Interviewer: We are discussing an antibody Fv aimed at a tail protein from Gallibacterium, with HC for the heavy chain and LC for the light chain. Residues are numbered sequentially along each chain as shown here.
Target: MTKVKTDNQKTVTLTTKIKRGENTITDIVINKPNVFALKGLKLVDVLNVDVDAITKLLPRVTSPALTEMEIKSLDIVDFTELATSVITFFIKPDQLETA
Starting design: VH: QVQLQQSGPGLVKPSGTLSLTCAVSGASSFENAMVSWVRQSPGRGLEWIGGIIHSRIALYSPSLKSRVTMSVDQPKNQFSLHLTSVTAADTAVYYCARYYRSKDYWGQGTLVTVSS VL: DIQLTQSPSSLSVSVGDRVTITCRASQAIGNNLAWYQQKPGKAPKLLLYAASTLQSGVPSRFSGSGSGTDFTLTISSLQPEDFATYYCQHQGFIRFFGGGTKVEIK

The two are predicted to dock like this:
């Protein structure tokens, strides 16, 4: 049996943990955005990795759902990893290169 | 004030490699959400060559993909273009550009002539 | 690949005229269309993105409309500084420019 694994999720491990009371969040699952995840956002802003647009998008697609405040407080490396991970869902695989 | 300064040779021999660098000042490298190279020639108009999203994801024009590489030197806040196997058709003014928060910033342009 | 066809390729107009430039995409691109202005010897300058959103600092006499395949840039009353070449661009992940429209003094 050959099952093509459709990647509707990506997991990002944070370099700087997020604290919620006694709990810490280390791994964030990013789910493939649907049409509702883009509500109120301009696609061009998401594609250009606009910080305000990505900050509004990530709460809608992360598990656990991150808050905008938590996203604004992220280490730059962690924000970059989350942002690029969600953006890759919009790119055809044959167009994707690593810089 | 954000400024983009281009550098690199303006003359390249046929079959050689065109190499250009763009240095960004007045902004952090994190603020380079999209950086790109665009060229312009009289016969072809403006042509997007490729771009790098958030220093991670490179995308290239399909017509140039086999010959183009872009790279980022994030500590120096610089990004570069390499175009191999050049011919006279690659003679153009080359621009680097930076897009952040719906604003575009452009380098001064570099005329690159492919000639023996 | 997306092909963008601009019309007209050039215009001869006078200060004060209403200018309309069109851009037609070879397939539907939603509203992912930008307009650039370029003067001789200068880099292009972004005027509008997302078909109709005016870039900060761009005069309100510039406006854009359209979605899908047919897009329009309008200059409501042409000023002396508006003589330039105008390009549309599809702003997908892979980007494509139109052929340009040169706006010249009559």
């Amino acid at each position: 049996m050959t099952k093509v694994k459709t990647d509707n999720q990506k997991t990002v491990t944070l370099t700087t943990k997020i604290k919620r009371g006694e709990n810490t969040i280390t791994d964030i699952v990013i789910n493939k955005p649907n049409v509702f995840a883009l509500k109120g956002l301009k696609l061009v802003d998401v594609l250009n990795v606009d910080v305000d647009a990505i900050t509004k998008l990530l709460p809608r697609v992360t598990s656990p759902a991150l808050t905008e405040m938590e996203i604004k407080s992220l280490d730059i490396v962690d924000f970059t990893e989350l942002a690029t991970s969600v953006i890759t869902f919009f790119i055809k695989p044959d167009q994707l290169e690593t810089a | 004030q954000v400024q983009l300064q281009q550098s690199g040779p303006g003359l390249v021999k046929p079959s050689g490699t065109l190499s250009l660098t763009c240095a960004v000042s007045g902004a952090s490298s994190f603020e380079n959400a999209m950086v790109s190279w665009v060229r312009q020639s009289p016969g072809r108009g403006l042509e997007w060559i490729g771009g790098i999203i958030h220093s991670r994801i490179a995308l290239y024009s399909p017509s140039l993909k086999s010959r183009v590489t872009m790279s980022v030197d994030q500590p120096k806040n610089q990004f570069s273009l390499h175009l191999t196997s050049v011919t006279a058709a690659d003679t153009a003014v080359y621009y680097c550009a930076r897009y952040y928060r719906s604003k575009d910033y452009w380098g001064q342009g570099t005329l690159v002539t492919v000639s023996s | 690949d997306i092909q963008l066809t601009q019309s007209p390729s050039s215009l001869s107009v006078s200060v004060g005229d209403r200018v309309t430039i069109t851009c037609r995409a070879s397939q539907a691109i939603g509203n992912n269309l930008a307009w650039y202005q370029q003067k001789p010897g200068k880099a292009p300058k972004l005027l509008l993105y997302a078909a109709s959103t005016l870039q900060s600092g761009v005069p309100s006499r510039f406006s854009g409309s359209g979605s899908g395949t047919d897009f329009t840039l309008t200059i409501s009353s042409l000023q002396p500084e508006d003589f330039a070449t105008y390009y549309c661009q599809h702003q997908g992940f892979i980007r494509f420019f139109g052929g340009g429209t040169k706006v010249e003094i009559k």
How does the starting design sit?

Designer: Both chains lie across the target's helices, roughly from L43 to L96. On the heavy chain, HC F30 rests on the target's I76, and HC H54 on V49, T80 and T84. HC R56 forms a salt bridge with E81, while HC I57 covers a mostly greasy strip: T84, I87, T88, I91 and L96. On the light chain, LC F93 reaches L47, I87, F90 and I91, LC Q91 meets V44, and LC R95 hydrogen-bonds to N48. The structures here, like every verdict on binding, come from computation; nothing has been measured in a laboratory.

Interviewer: Begin with HC H54A. That histidine, in CDR-H2, touches the target's V49, T80 and T84. What happens when it shrinks to alanine?

Designer: The mutation is expected to help, so H54A joins the baseline. A54 only grazes the same three residues. Nearby, HC I53 gains contact with I87 and HC L59 with I91, though LC F93 loses I87. Perhaps a small nonpolar side chain suits this spot better than a bulky, partly polar ring, but the contacts alone don't settle it.

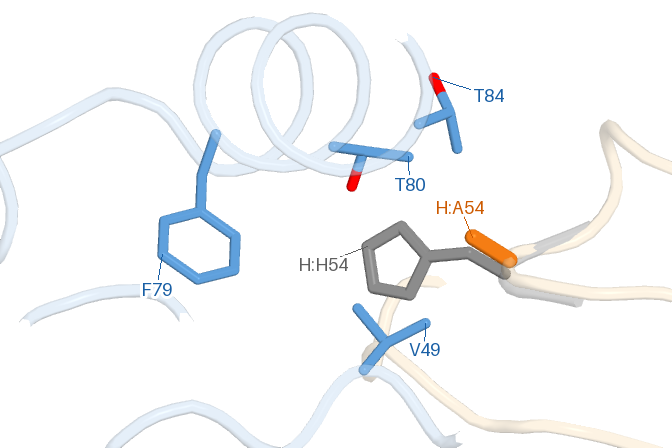
HC H54A beside the target's V49, F79, T80 and T84, with the old side chain in gray, the new one in orange and the target in blue. In every panel, a dashed line is a polar contact in that particular model; the text goes by what most predictions agree on, which may be fewer bonds.

Interviewer: Next, a pair: HC S102N in CDR-H3 and LC N32L in CDR-L1. S102 comes close to the target's D45 without really engaging it, and LC N32 touches L43. Does the pair gain anything?

Designer: It does: this candidate is a better predicted binder than the baseline, and both mutations are carried forward. HC N102 now hydrogen-bonds to D45, and LC L32 spreads over L43, V44 and L47. A likely reason is that leucine matches those greasy neighbors while asparagine offers the acidic D45 a polar partner. The two changed together, so neither can claim the gain.

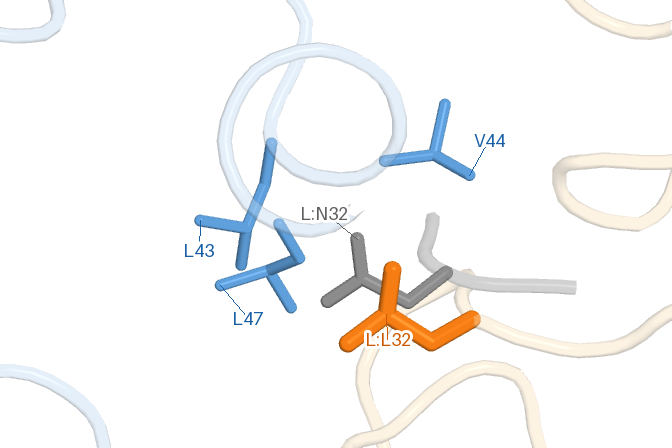
LC N32L, with the target's L43, V44 and L47.

Interviewer: Now HC N32L, in CDR-H1. The asparagine has no lasting contact with the target. What does leucine do there?

Designer: The modelled interaction gets much stronger, a large step, and N32L enters the baseline. L32 settles against the target's V49, V51, F79 and T80, where the old side chain had no hold. Three of those four are hydrophobic, so a greasy side chain is probably a far better match than a polar amide.

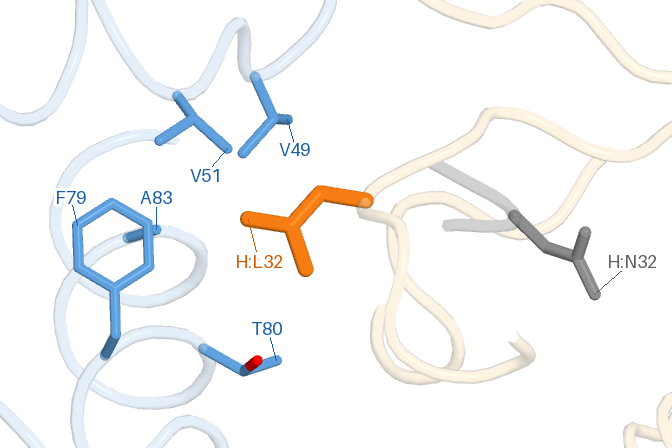
HC N32L, with the earlier binder laid onto the new pose, near the target's V49, V51, F79, T80 and A83.

Interviewer: Then HC Y100E, in CDR-H3. Y100 doesn't hold on to any target residue itself. Its neighbor HC R101 forms salt bridges with the target's D50 and D52. What follows from putting a glutamate beside it?

Designer: This candidate is a far poorer predicted binder, and the baseline keeps Y100. E100 makes no lasting contact either, but both R101 salt bridges disappear; HC I57 picks up I87. The new negative charge may compete for the arginine or sit badly near the acidic D50 and D52.

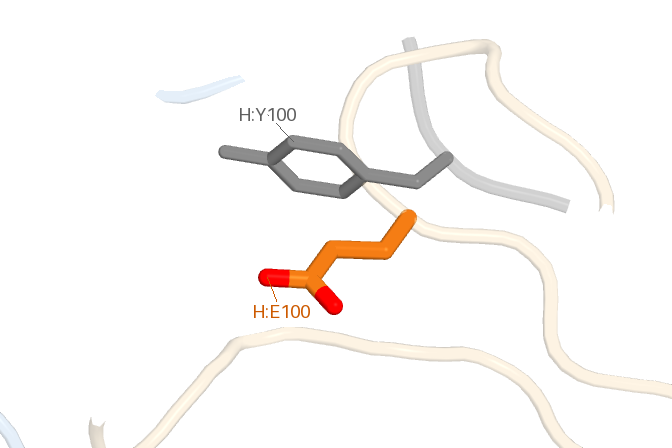
HC Y100E, with no target residue close enough to be drawn.

Interviewer: On the light chain, G92Y in CDR-L3. Glycine has no side chain to offer, and it makes no steady contact. Does tyrosine find something to do?

Designer: It finds contacts, but the predicted binding barely moves, and the baseline stays as it was. Y92 lies against the target's L47 and hydrogen-bonds to the backbone of F90. Why those additions bring no net gain isn't visible in the contacts.

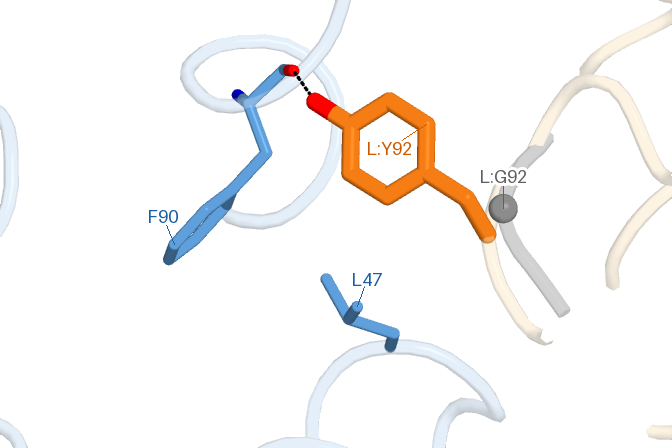
LC G92Y, with the target's L47 and F90.

Interviewer: Another pair: HC E31Y in CDR-H1 and HC L59F in CDR-H2. E31 has no steady partner, and L59 touches the target's Q95. How do the two larger, aromatic side chains fare?

Designer: Together they are expected to hurt, so neither is kept. Y31 now meets I76 and F59 reaches both I91 and Q95, while HC I57 loses T88. The added bulk may disturb the neighboring fit, but this pair can't show which mutation is responsible.

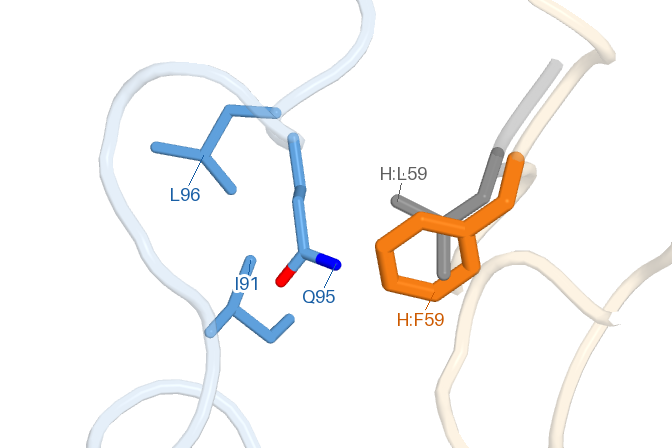
HC L59F, with the target's I91, Q95 and L96.

Interviewer: Back to the light chain for F93K. In the baseline, F93 touches the target's L47, I87, F90 and I91. What if a charged lysine takes its place?

Designer: The modelled interaction gets far weaker, and the baseline retains F93. K93 still touches F90 and I91 and hydrogen-bonds to the backbone of F90, but L47 and I87 are lost. On the heavy chain, Y99 loses N48 and R101 loses both salt bridges, though I57 gains I87. A charged side chain is probably a poor substitute for an aromatic ring among such greasy residues.

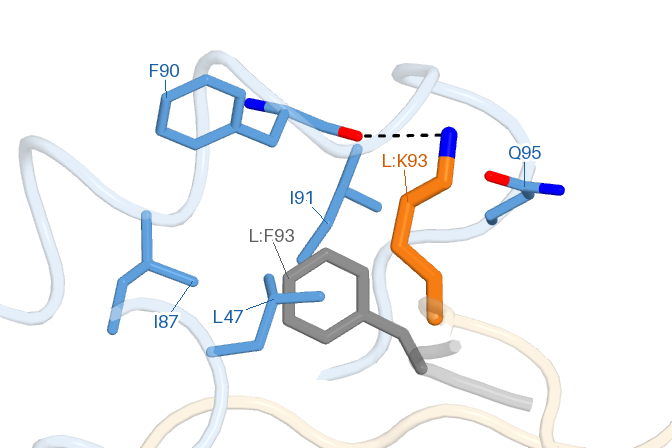
LC F93K, with the target's L47, I87, F90, I91 and Q95.

Interviewer: LC I94V is a gentler change, trimming the side chain next door. I94 touches the target's Q95. Is the difference noticeable?

Designer: Hardly. The candidate comes out level with the baseline, which keeps I94. V94 just skims Q95. Valine is slightly smaller but equally nonpolar, which may be why so little changes.

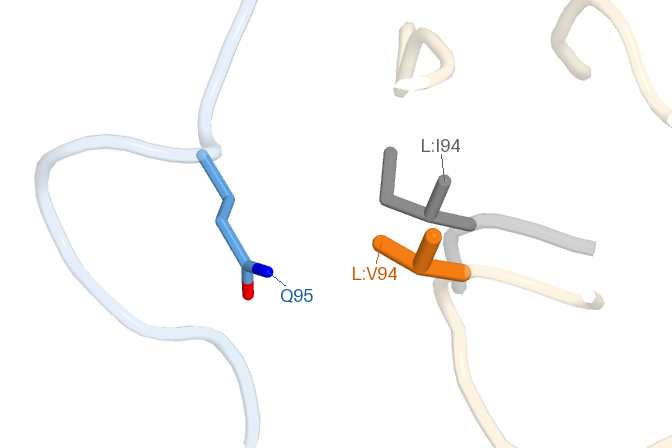
LC I94V, with the target's Q95.

Interviewer: Now HC E31Y together with LC G92Y. Neither E31 nor G92 has a steady target contact in the baseline. Do the two tyrosines work as a team?

Designer: They make a poorer predicted binder, and both are left out. Y31 touches the target's I76, Y92 touches L47 and hydrogen-bonds to the backbone of F90, and HC I57 gains I87. Since G92Y alone is roughly neutral, suspicion falls on E31Y or on the combination, although the contacts themselves show no obvious loss.

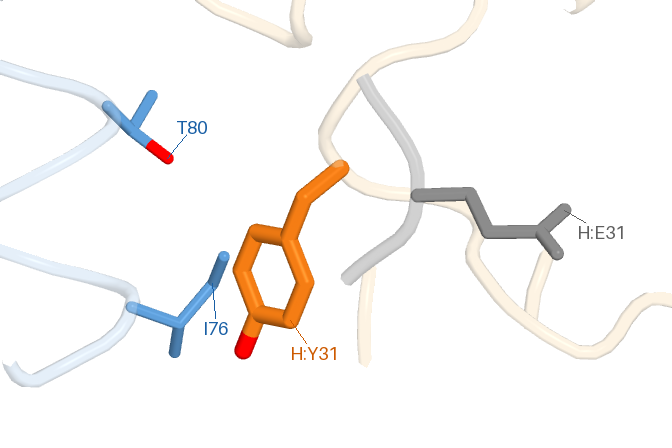
HC E31Y, with the target's I76 and T80.

Interviewer: LC F93 again, this time as F93Y. The ring stays and gains a hydroxyl. The phenylalanine covers L47, I87, F90 and I91. Is that a safe exchange?

Designer: Not by these predictions: the mutation is expected to hurt badly, and F93 remains. Y93 keeps I91 and gains Q95, including a hydrogen bond, but gives up L47, I87 and F90. LC L32 also loses L47, and both salt bridges from HC R101 vanish. HC E31 does gain contact with T80, plus a hydrogen bond through its own backbone. The likely problem is a polar hydroxyl where the surroundings are mostly hydrophobic.

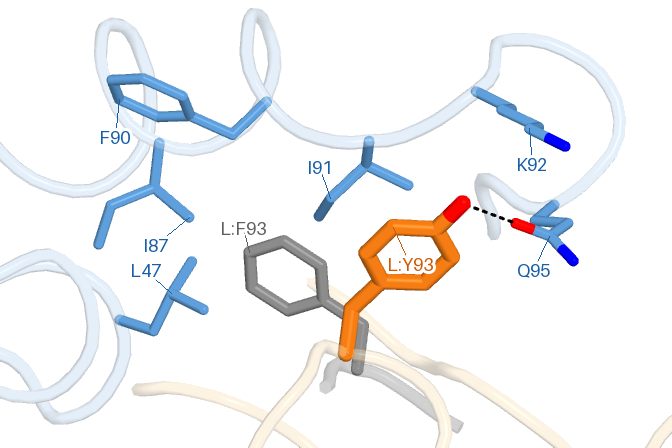
LC F93Y, with the target's L47, I87, F90, I91, K92 and Q95.

Interviewer: Let's test the arginine itself, with HC R101N in CDR-H3. R101 bridges to the target's D50 and D52. Can a neutral, polar asparagine stand in?

Designer: The candidate is a poorer predicted binder, so R101 stays. N101 merely brushes D50, and both salt bridges are gone. LC L32 also loses L47, while HC E31 gains T80. Asparagine carries no positive charge to pair with the two aspartates, which probably accounts for some of the cost.

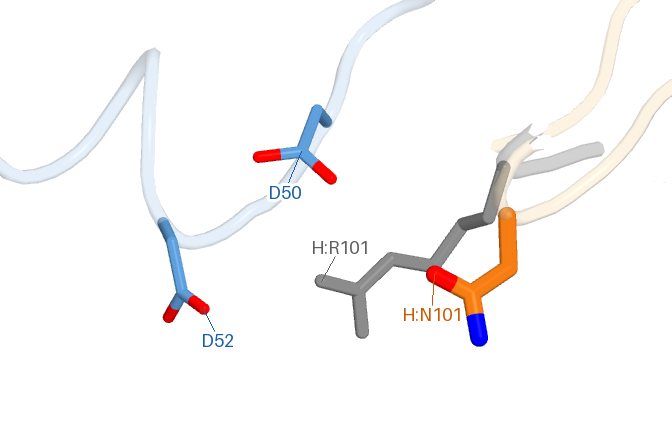
HC R101N, with the target's D50 and D52.

Interviewer: The other arginine is HC R56, in CDR-H2. It lies against the target's T80 and T84 and forms a salt bridge with E81. What does R56G do?

Designer: It weakens the modelled interaction severely, and the mutation is rejected. G56 has no steady contact with the target, and neighboring HC I57 loses T88 and I91. Glycine removes both the positive charge facing E81 and the long side chain that covered the threonines, so a large penalty is plausible.

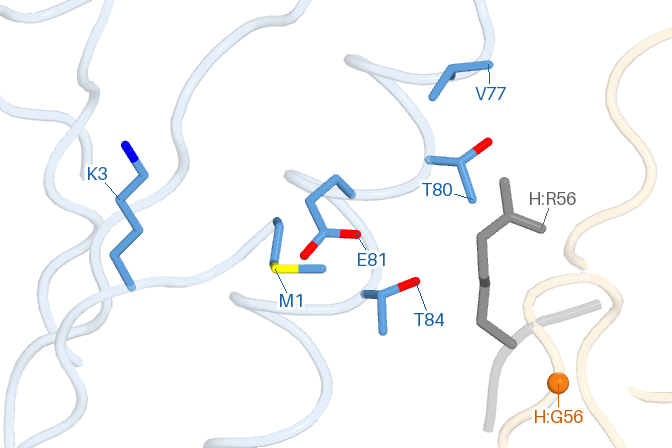
HC R56G, with the target's M1, K3, V77, T80, E81 and T84.

Interviewer: Now HC L32P with HC R101Y. L32 touches V49, V51, F79 and T80, and R101 bridges to D50 and D52. What becomes of those two anchors?

Designer: This candidate falls far below the baseline, which keeps both residues. P32 holds on to V49 alone. Y101 touches D50 and V51 and hydrogen-bonds to D52, but has no charge to replace the salt bridges. Proline's smaller hydrophobic surface may also contribute; how the damage divides between the two can't be told.

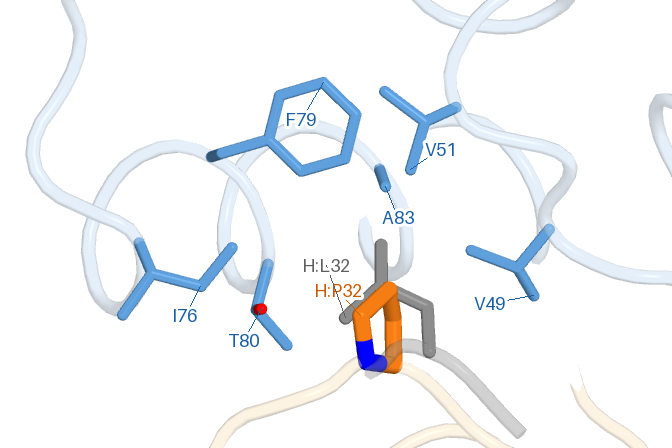
HC L32P, with the target's V49, V51, I76, F79, T80 and A83.

Interviewer: A pair of leucines next: HC I57L and LC F93L. I57 touches the target's T84, T88 and I91, while F93 covers L47, I87, F90 and I91. Is a greasy side chain enough at both places?

Designer: Apparently not for the pair, which is expected to hurt. The baseline is unchanged. L57 touches T84, I87, T88 and L96 but misses I91. L93 keeps L47, F90 and I91 but drops I87, and LC L32 loses L47. Losing the aromatic ring at LC 93 may matter, but the pair doesn't isolate it.

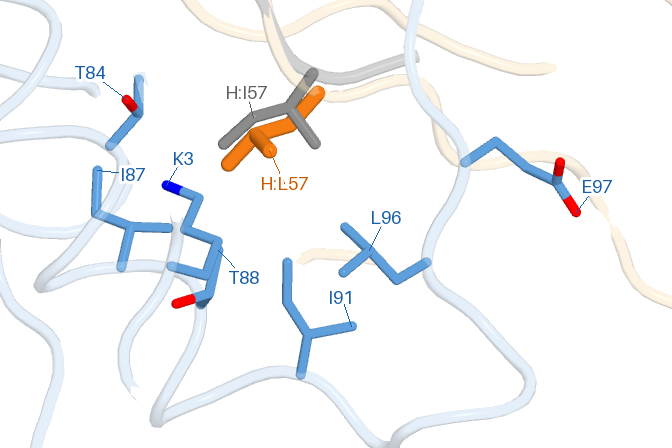
HC I57L, with the target's K3, T84, I87, T88, I91, L96 and E97.

Interviewer: HC S55A, in CDR-H2, is a tiny change at a residue with no steady target contact. Does it register at all?

Designer: Yes, the modelled interaction gets weaker, and S55 is kept. A55 only glances off the target's A99. Farther away, HC R101 loses both salt bridges, while HC E31 gains T80. The mutation removes a polar hydroxyl, which may help support the loop, though that is a guess.

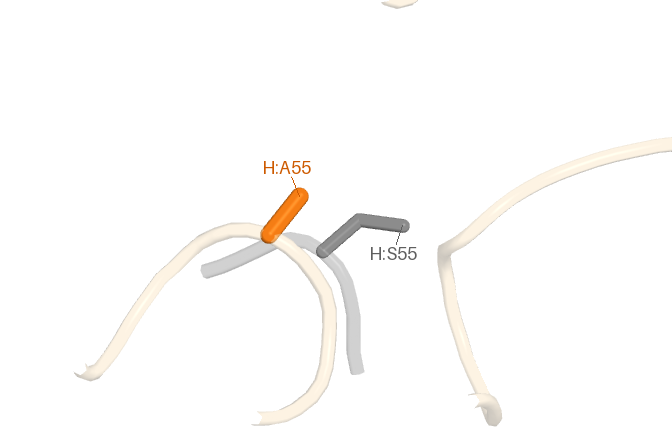
HC S55A, with no target residue close enough to be drawn.

Interviewer: Return to HC R56, now as R56H. The arginine contacts T80 and T84 and bridges to E81. Histidine is also polar and can sometimes carry a positive charge. Does it suffice?

Designer: It is a much poorer predicted binder, so the arginine remains. H56 keeps T84 but loses T80 and the salt bridge to E81. Histidine is shorter and often uncharged, so it probably can't do the same job.

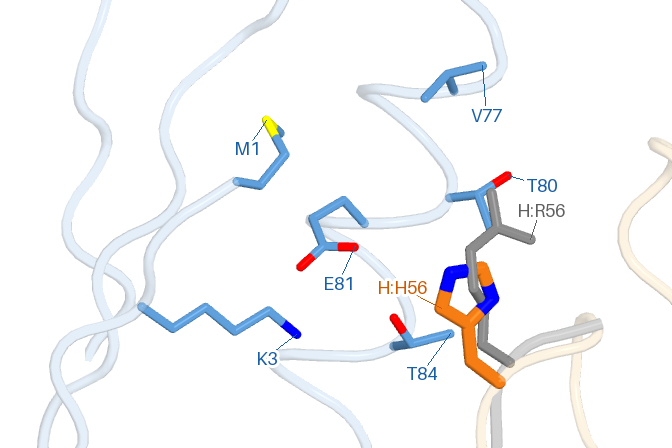
HC R56H, with the target's M1, K3, V77, T80, E81 and T84.

Interviewer: And HC S55G, at the serine with no steady partner on the target?

Designer: This one is expected to hurt as well, and the baseline stands. G55 makes no steady contact, and HC E31 gains T80. The contacts don't explain the drop. Like alanine, glycine lacks the serine's hydroxyl, so a supporting role within the antibody remains possible.

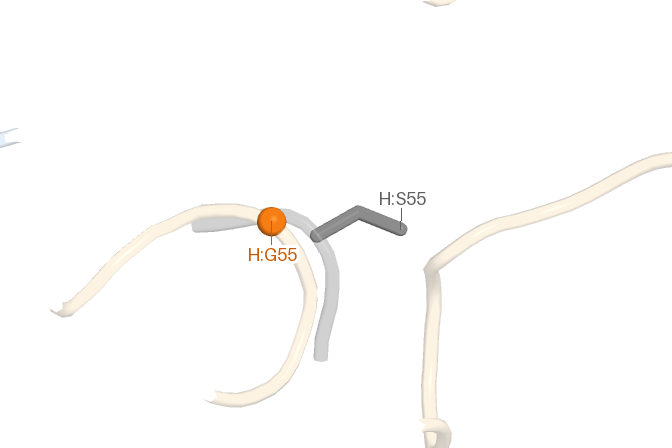
HC S55G, with no target residue close enough to be drawn.

Interviewer: So which design comes out on top, and what does it carry?

Designer: It is the candidate that introduced HC N32L, which also carries HC H54A, HC S102N and LC N32L. It is a far better predicted binder than the starting design, though confidence in its modelled interface is only moderate.
Final design: VH: QVQLQQSGPGLVKPSGTLSLTCAVSGASSFELAMVSWVRQSPGRGLEWIGGIIASRIALYSPSLKSRVTMSVDQPKNQFSLHLTSVTAADTAVYYCARYYRNKDYWGQGTLVTVSS VL: DIQLTQSPSSLSVSVGDRVTITCRASQAIGNLLAWYQQKPGKAPKLLLYAASTLQSGVPSRFSGSGSGTDFTLTISSLQPEDFATYYCQHQGFIRFFGGGTKVEIK

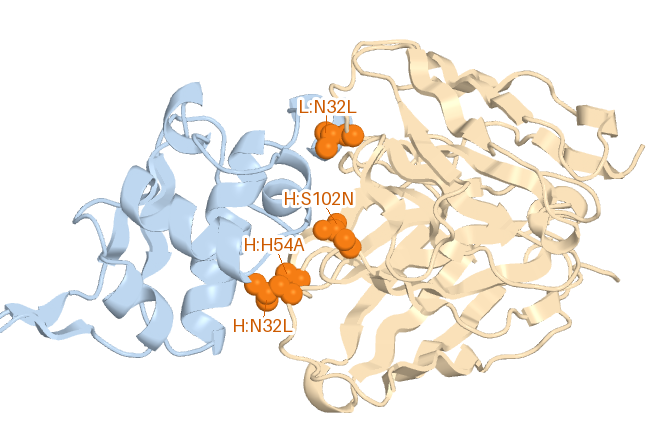
The whole final complex, with the target in pale blue, the binder in pale orange and the changed side chains as orange spheres.

Interviewer: What does this target want from a binder?

Designer: The predictions favor greasy side chains over its hydrophobic patches and positive charge opposite its acids. At HC 32, leucine suits V49, V51, F79 and T80. At LC 93, phenylalanine is favored over L47, I87, F90 and I91: lysine and tyrosine both look far worse, and leucine looks worse when paired with HC I57L. LC L32 appears useful over L43, V44 and L47, and HC N102 beside D45, but those two arrived together.

For charge, keep arginine at HC 56 to face E81; glycine and histidine both cost a great deal. Keep it at HC 101 as well, facing D50 and D52. Asparagine is worse there, and tyrosine fails in a pair with L32P.

Some positions matter in other ways. A small alanine is favored over histidine at HC 54. Serine is favored at HC 55 over alanine or glycine, despite having no steady contact. LC 92 and LC 94 tolerate the single changes tried.

Avoid a negative charge at HC 100, and be wary of tyrosine at HC 31, which appears in two losing pairs but is never tested alone. Finally, don't just count new contacts: several candidates gain some and are still predicted to bind no better, or worse.